# Designing a nanobody against acylphosphatase

The target was acylphosphatase from Pseudomonadota: MSKVCIIAWVHGRVQGVGFRYTTQHEAQRLGLTGYARNLDDGSVEVVACGESEQVDKLMKWLKDGGPRSARVDRVLSEPHRPGEELTGFRIRY

The starting nanobody, numbered sequentially along its chain, was: QVQLQESGGGLVQPGGSLRLSCAASGFTSSFYSMSWVRQAPGEGREWVSSILSDDGSTYYADSVKGRFTIARDNVKNTLYLLMDSLKSDDTAVYYCARFEYGSRGASWGQGTQVTVSS

Predicted complex (target, then binder):
Amino acid sequence: MSKVCIIAWVHGRVQGVGFRYTTQHEAQRLGLTGYARNLDDGSVEVVACGESEQVDKLMKWLKDGGPRSARVDRVLSEPHRPGEELTGFRIRY
Amino acid sequence: QVQLQESGGGLVQPGGSLRLSCAASGFTSSFYSMSWVRQAPGEGREWVSSILSDDGSTYYADSVKGRFTIARDNVKNTLYLLMDSLKSDDTAVYYCARFEYGSRGASWGQGTQVTVSS
């Protein structure tokens, strides 16, 4: 089992609706490290690292709409190599 | 090097309309968004609208949805914001921005002032 990281940009009604905190909870349940951060373009940046199967589950959860309080219109993603050690799954500002 | 230059701001009465333009130059990565972000005096920056480079999908803040339209002319490499039904709350400096996702880089223009006053 190889460890992978992804970076994703989630577009839609995703800021100011508790999206980052719910994503944190789901990522923690899946044993993933990384972060969720609001960007100035209205998207939420999500970095997730862990077992490839668990990362895939988080990505599917985001694409399926994430929490009920949000509306996810599109998820854009690519492989990621973090420039820093990621411990836990945090909300970044 | 991406360079962004906004124009089209001005003074307008409530209910009026303006079209902002943002001329872009320089080479970019294949995946980015173009955005309008505004800042009123003494306030933080407020995201207004975005358009994605790959498929042209558009997104709007709730505060402007139905009144503002973002558009891009790929031939002229120019981003537009068509603003209708303007309110005093829309008074701000409007910035054009390009967000390059892979590098986490952002390029910003210098801004254009929009003032909505009776």

All structures and binding outcomes here were computed predictions, not laboratory measurements.

1. The first design made the replacement Leu52→Ile in the binder's CDR2 loop, where the leucine rested against the target's His11. Predicted affinity was lower, so the starting sequence remained the parent, the best design so far and the basis for the next. The variant could not be placed on the target with confidence. Isoleucine is as large as leucine but branches closer to the backbone, so shape may have mattered here.

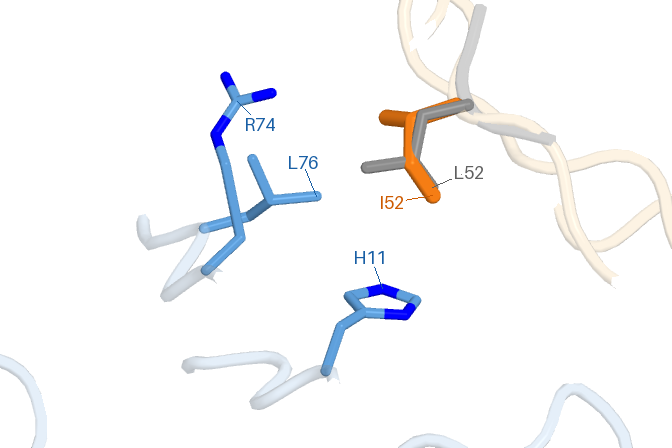
Leu52→Ile, with the old side chain in gray, the new one in orange, and the target's His11, Arg74 and Leu76 in blue. Dashes in these pictures mark polar contacts in a single prediction; the text counts only contacts that most of the models share.

2. Asp55→Glu lengthened a CDR2 side chain that formed a salt bridge with the target's Arg74. Predicted affinity fell, and the parent was kept. No reliable binding arrangement emerged. Because glutamate preserves the negative charge, the result suggested that the position of that charge also counted.

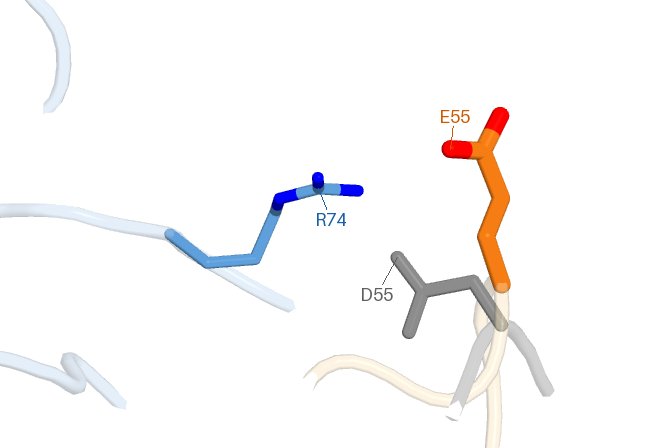
Asp55→Glu beside the target's Arg74.

3. Ser53→Gly removed a CDR2 side chain that had no consistent contact with the target. Predicted affinity rose sharply, and this design became the parent. Gly53 made no lasting contact either, but elsewhere the binder's Phe31 now packed against the target's Trp9, and the binder's Arg104 against the target's Ile7. Glycine allows backbone angles that other residues disfavor, so it may have let the loop relax and the whole binding face settle more closely.

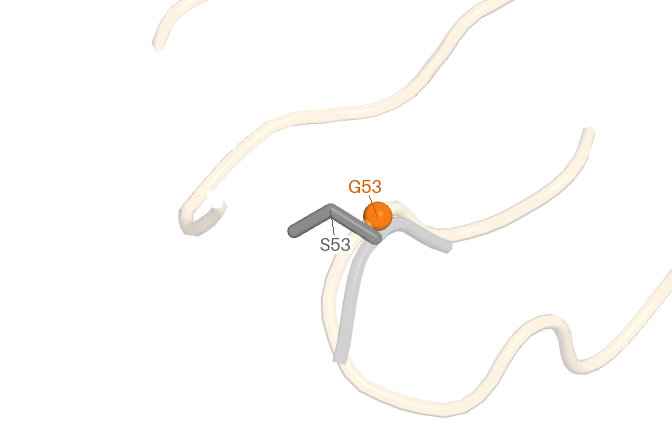
Ser53→Gly, with no target residue near enough to be drawn.

4. In CDR1, Phe31→Tyr added a hydroxyl to a ring lying against the target's Trp9 and Leu76. The replacement was predicted to be severely damaging and was discarded. With no trustworthy model of the complex, the cause was uncertain, but the hydroxyl may have been pushed into a snug, largely nonpolar space without a hydrogen-bond partner.

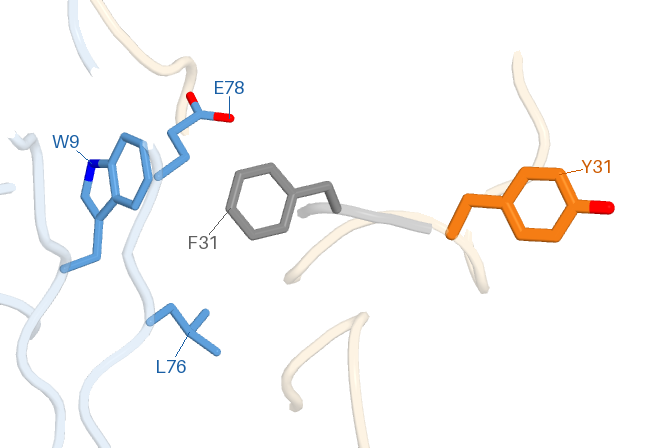
Phe31→Tyr laid onto the parent's pose, with the target's Trp9, Leu76 and Glu78.

5. Asp54→Phe put an aromatic ring in place of a CDR2 acid that, like its neighbor Asp55, formed a salt bridge with the target's Arg74. Predicted affinity was far lower, and the aspartate stayed. The variant had no convincing placement on the target. Losing the charge pair could explain this, as could the added bulk, and this design did not separate the two.

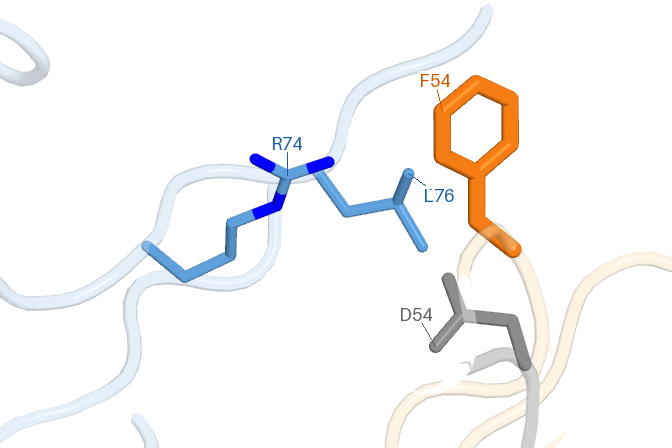
Asp54→Phe near the target's Arg74 and Leu76.

6. Asp55→Ser exchanged the other CDR2 partner of the target's Arg74 for a small, neutral residue. Predicted affinity fell steeply, leaving the parent unchanged. The binding geometry was again unresolved. Serine lacks the charge and glutamate had carried it farther out, so together they suggested a need for an acid of aspartate's length.

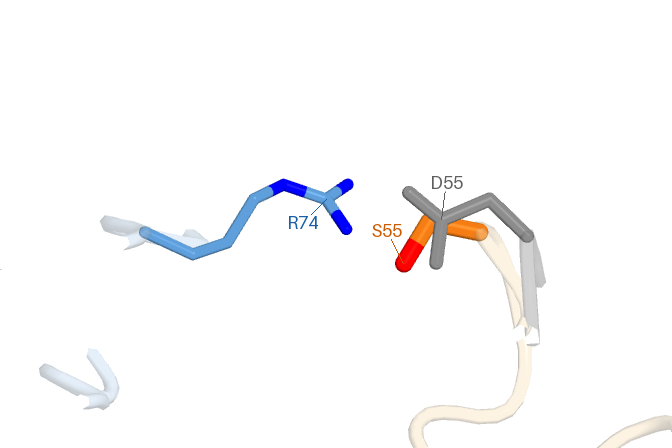
Asp55→Ser superimposed on the parent's pose, next to the target's Arg74.

7. Leu52→Tyr introduced a large aromatic side chain where the CDR2 leucine now touched the target's His11 and Arg74. This was predicted to be highly damaging, and leucine was retained. No dependable complex was obtained. The long, rigid tyrosine probably did not fit the space that leucine occupied, consistent with the sensitivity to shape seen with isoleucine.

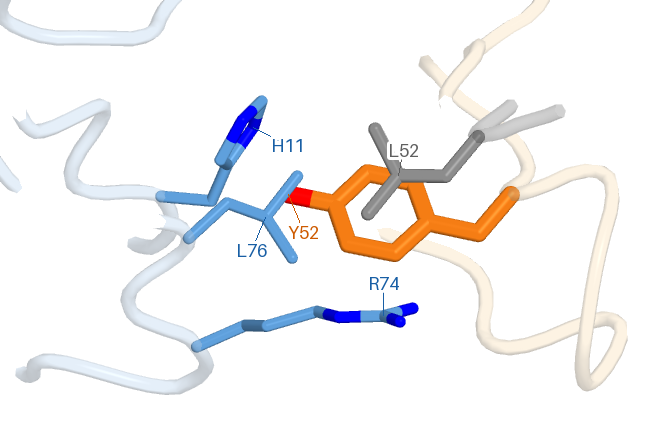
Leu52→Tyr among the target's His11, Arg74 and Leu76.

8. In CDR3, Phe99→Tyr altered a ring that packed against Asp40 and Asp41 in a loop of the target. Predicted affinity was lower, so the replacement was dropped. Tyr99 lay against the target's Leu39 instead of the aspartates. Making room for the hydroxyl may have shifted the ring away from a better position on that loop.

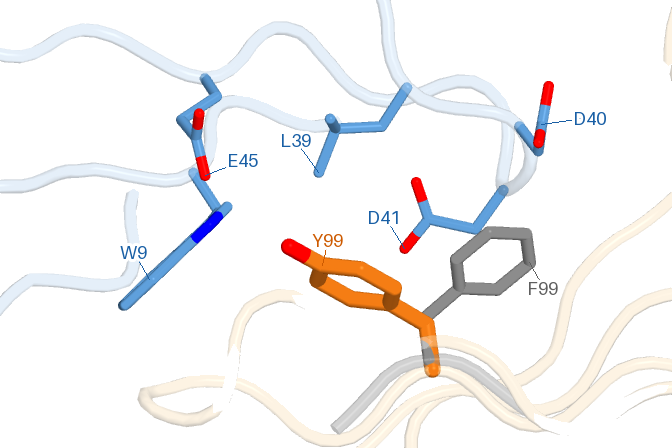
Phe99→Tyr with the target's Trp9, Leu39, Asp40, Asp41 and Glu45.

9. Arg104→Gly removed a long CDR3 side chain that lay across the target's Ile7 and Trp9 and hydrogen-bonded to its Tyr35. Predicted affinity fell, and the arginine was kept. Glycine had no persistent contact with the target. Arginine offers both a hydrocarbon stem for packing and a polar tip for hydrogen bonding, and losing these was the likely cost.

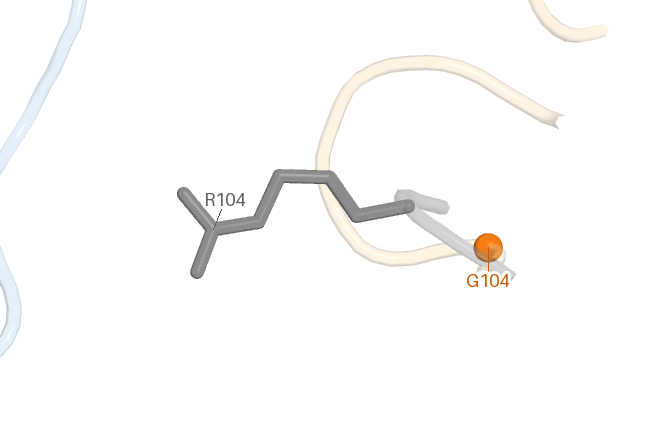
Arg104→Gly, with the old binder laid onto the new pose and no target residue close enough to show.

10. Phe99→Ala cut the CDR3 side chain resting on the target's Asp40 and Asp41 down to a methyl group. The design had much lower predicted affinity and was set aside. Its position on the target could not be established. Removing the ring probably left a gap against the target's loop, which would explain why alanine cost more than tyrosine had.

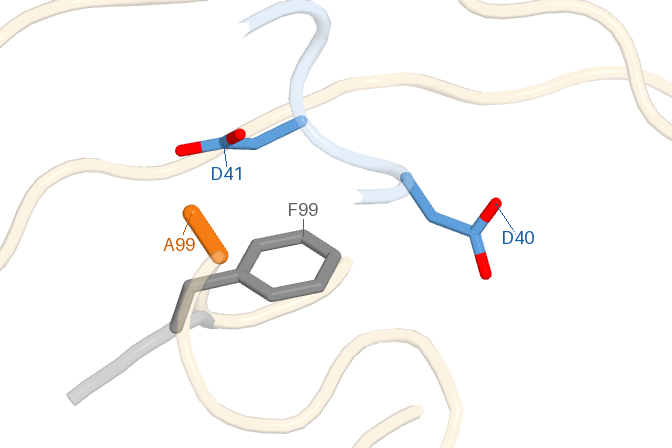
Phe99→Ala laid onto the parent's pose, beside the target's Asp40 and Asp41.

11. Gly102→Arg added a long, positively charged side chain at a CDR3 position that only grazed the target's Glu78. The replacement was predicted to be advantageous, and it joined Gly53 in the new parent. Arg102 formed a salt bridge with that glutamate. The gain most likely came from reaching an acidic group that glycine had no means of engaging.

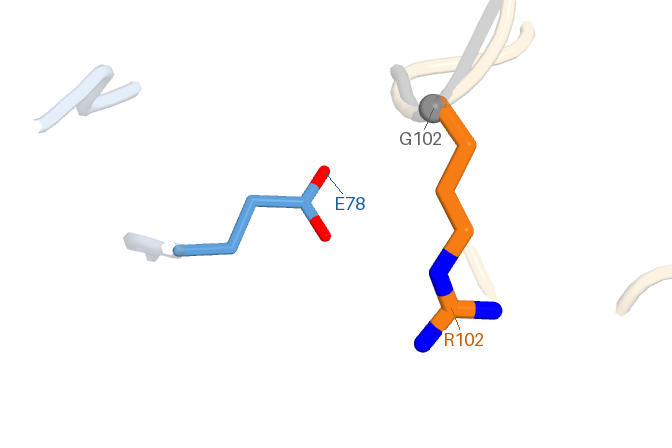
Gly102→Arg and the target's Glu78.

12. Phe99→Ala was then made in the parent carrying Arg102, where the phenylalanine leaned on the target's Leu39. Predicted affinity again dropped sharply, and Phe99 stayed. As before, there was no credible bound structure. The nearby salt bridge apparently could not make up for the missing ring.

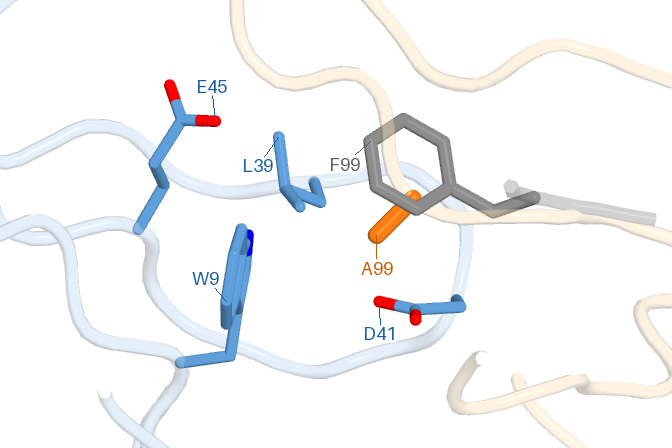
Phe99→Ala with the target's Trp9, Leu39, Asp41 and Glu45.

13. Ser50→Phe enlarged a CDR2 residue that hydrogen-bonded to the backbone of the target's Asp41. It was predicted to be very damaging and was not carried forward. The prediction did not settle on a binding mode. A phenylalanine side chain cannot make serine's hydrogen bond, and it probably also crowded the target's loop.

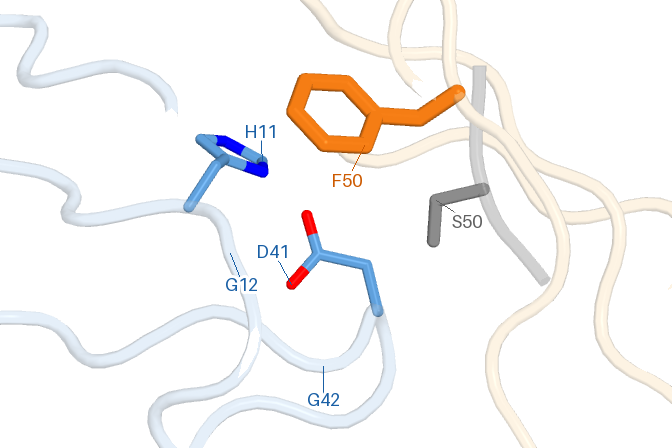
Ser50→Phe near the target's His11, Gly12, Asp41 and Gly42.

14. Tyr59→Phe took the hydroxyl off a CDR2 ring that touched the target's His11, Gly12 and Asp73. Predicted affinity was higher, and this design, which kept Gly53 and Arg102, became the parent. Phe59 still met His11 and Asp73 but touched the target's Arg74 in place of Gly12. The binder's Leu52 gained packing against the target's Arg74 and Leu76, while the binder's Arg104 came near the target's similarly charged Arg37. Closer packing around CDR2 plausibly outweighed any repulsion between those arginines.

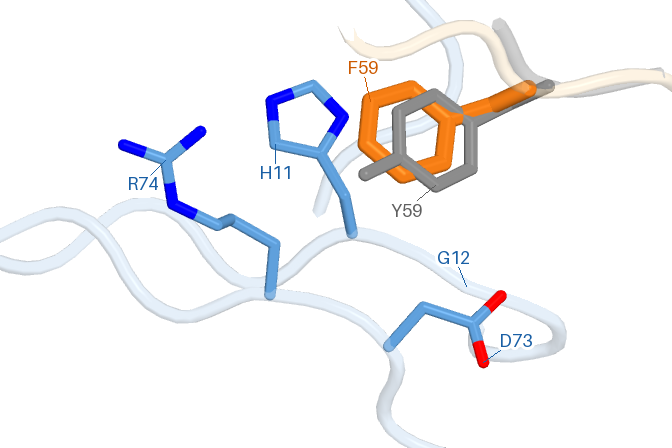
Tyr59→Phe with the target's His11, Gly12, Asp73 and Arg74.

15. Leu52→Glu placed an acid where the CDR2 leucine nestled among the target's His11, Arg74 and Leu76. Predicted affinity fell a long way, and the parent stood. The modelled complex was too uncertain to show whether glutamate paired with Arg74. Partly burying a charge was probably costly, and alongside isoleucine and tyrosine, this pointed to a site suited to both leucine's shape and its nonpolar character.

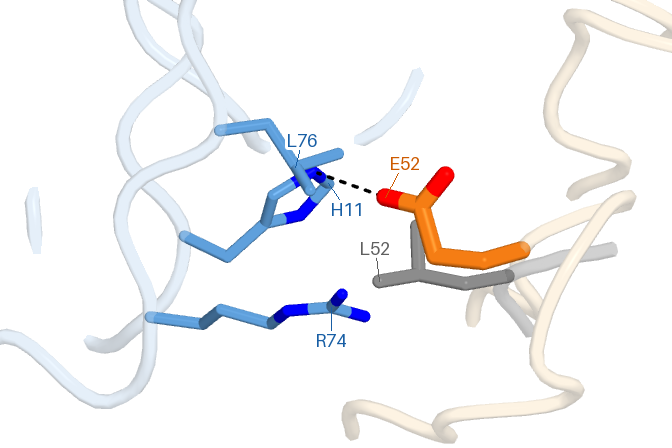
Leu52→Glu beside the target's His11, Arg74 and Leu76.

16. Phe99→Arg brought a positive charge to the CDR3 position whose ring, in this parent, sat against the target's Asp40 and Asp41. Predicted affinity was much lower, so phenylalanine remained. Arg99 did form a salt bridge with Asp41 and packed against the target's Leu39. However, the binder's Phe31 and Arg102 lost their packing with the target's Glu78, and the binder's Arg104 lost its hydrogen bond to the target's Tyr35. Accommodating the arginine seemed to disturb the surrounding interface more than the new charge pair could repay.

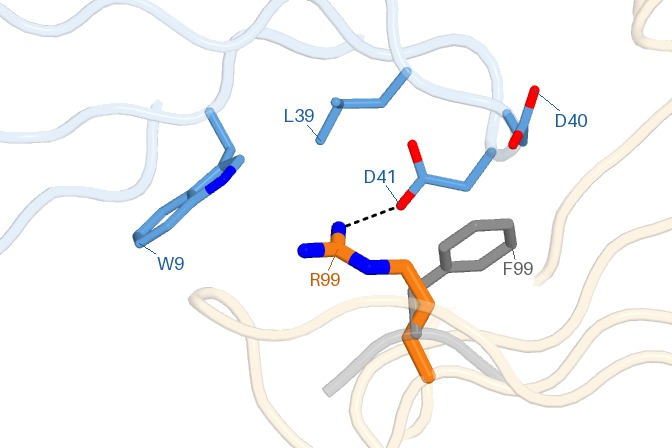
Phe99→Arg with the target's Trp9, Leu39, Asp40 and Asp41.

17. Phe31→Tyr was revisited, with the CDR1 ring now contacting the target's Glu78 as well as Trp9 and Leu76. Once more the replacement was predicted to be severely damaging, and it was rejected. No reliable structure showed where the tyrosine went. The same result in two parents suggested that this site had little room or polar support for a hydroxyl.

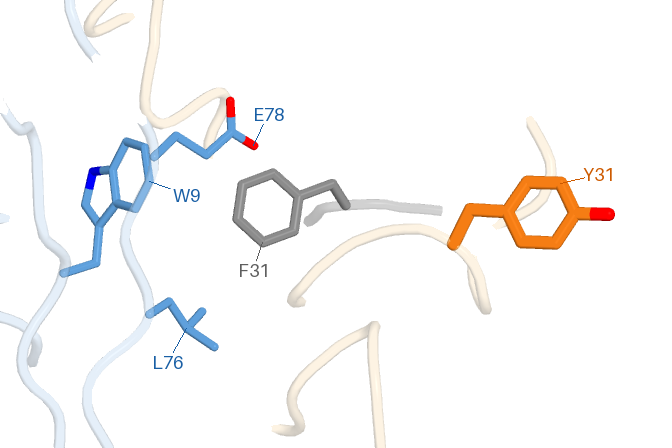
Phe31→Tyr overlaid on the parent's pose, near the target's Trp9, Leu76 and Glu78.

The best overall was design 14, which combined Ser53→Gly, Tyr59→Phe and Gly102→Arg. Its predicted affinity was far higher than that of the starting nanobody, and its interface was modelled with confidence.

Its sequence was: QVQLQESGGGLVQPGGSLRLSCAASGFTSSFYSMSWVRQAPGEGREWVSSILGDDGSTFYADSVKGRFTIARDNVKNTLYLLMDSLKSDDTAVYYCARFEYRSRGASWGQGTQVTVSS

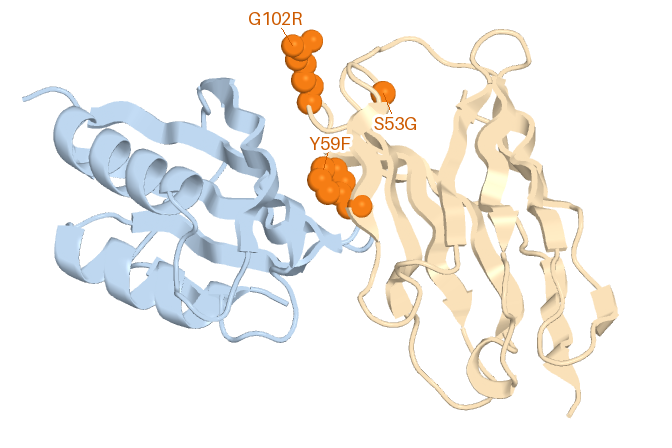
The whole final complex, with the target in pale blue, the binder in pale orange, and the side chains that differ from the start as orange spheres.

The predictions favored a binder that covered the target's strands with closely fitting nonpolar side chains. Phenylalanine suited binder position 31, against the target's Trp9, Leu76 and Glu78, and position 59, against its His11, Asp73 and Arg74. At both it was preferred to tyrosine. Position 52 favored leucine over isoleucine, tyrosine and glutamate, while glycine at position 53 gave the largest predicted gain without any steady contact of its own.

At the target's Asp40 and Asp41 loop, the predictions favored phenylalanine at binder position 99 and a small, hydrogen-bonding serine at position 50. The binder's Ser33, Ser35, Trp47, Tyr101 and Trp108 also held this loop, with Tyr101 reaching the target's Trp9, His11 and Leu76 too, although none of these binder positions was varied.

Charge was favored where it could reach a partner without displacing packing. That meant aspartate at binder position 55 for the target's Arg74, arginine at 102 for its Glu78, and arginine at 104 for its Ile7, Tyr35 and Glu45. Aspartate was also preferred to phenylalanine at 54, though its salt bridge was absent from the final model. The predictions argued against adding bulk at binder positions 50, 52 or 54, lengthening or neutralizing the acid at 55, stripping the side chain from 99 or 104, and trading the nonpolar residues at 52 or 99 for charged ones, even with an opposite charge close by on the target.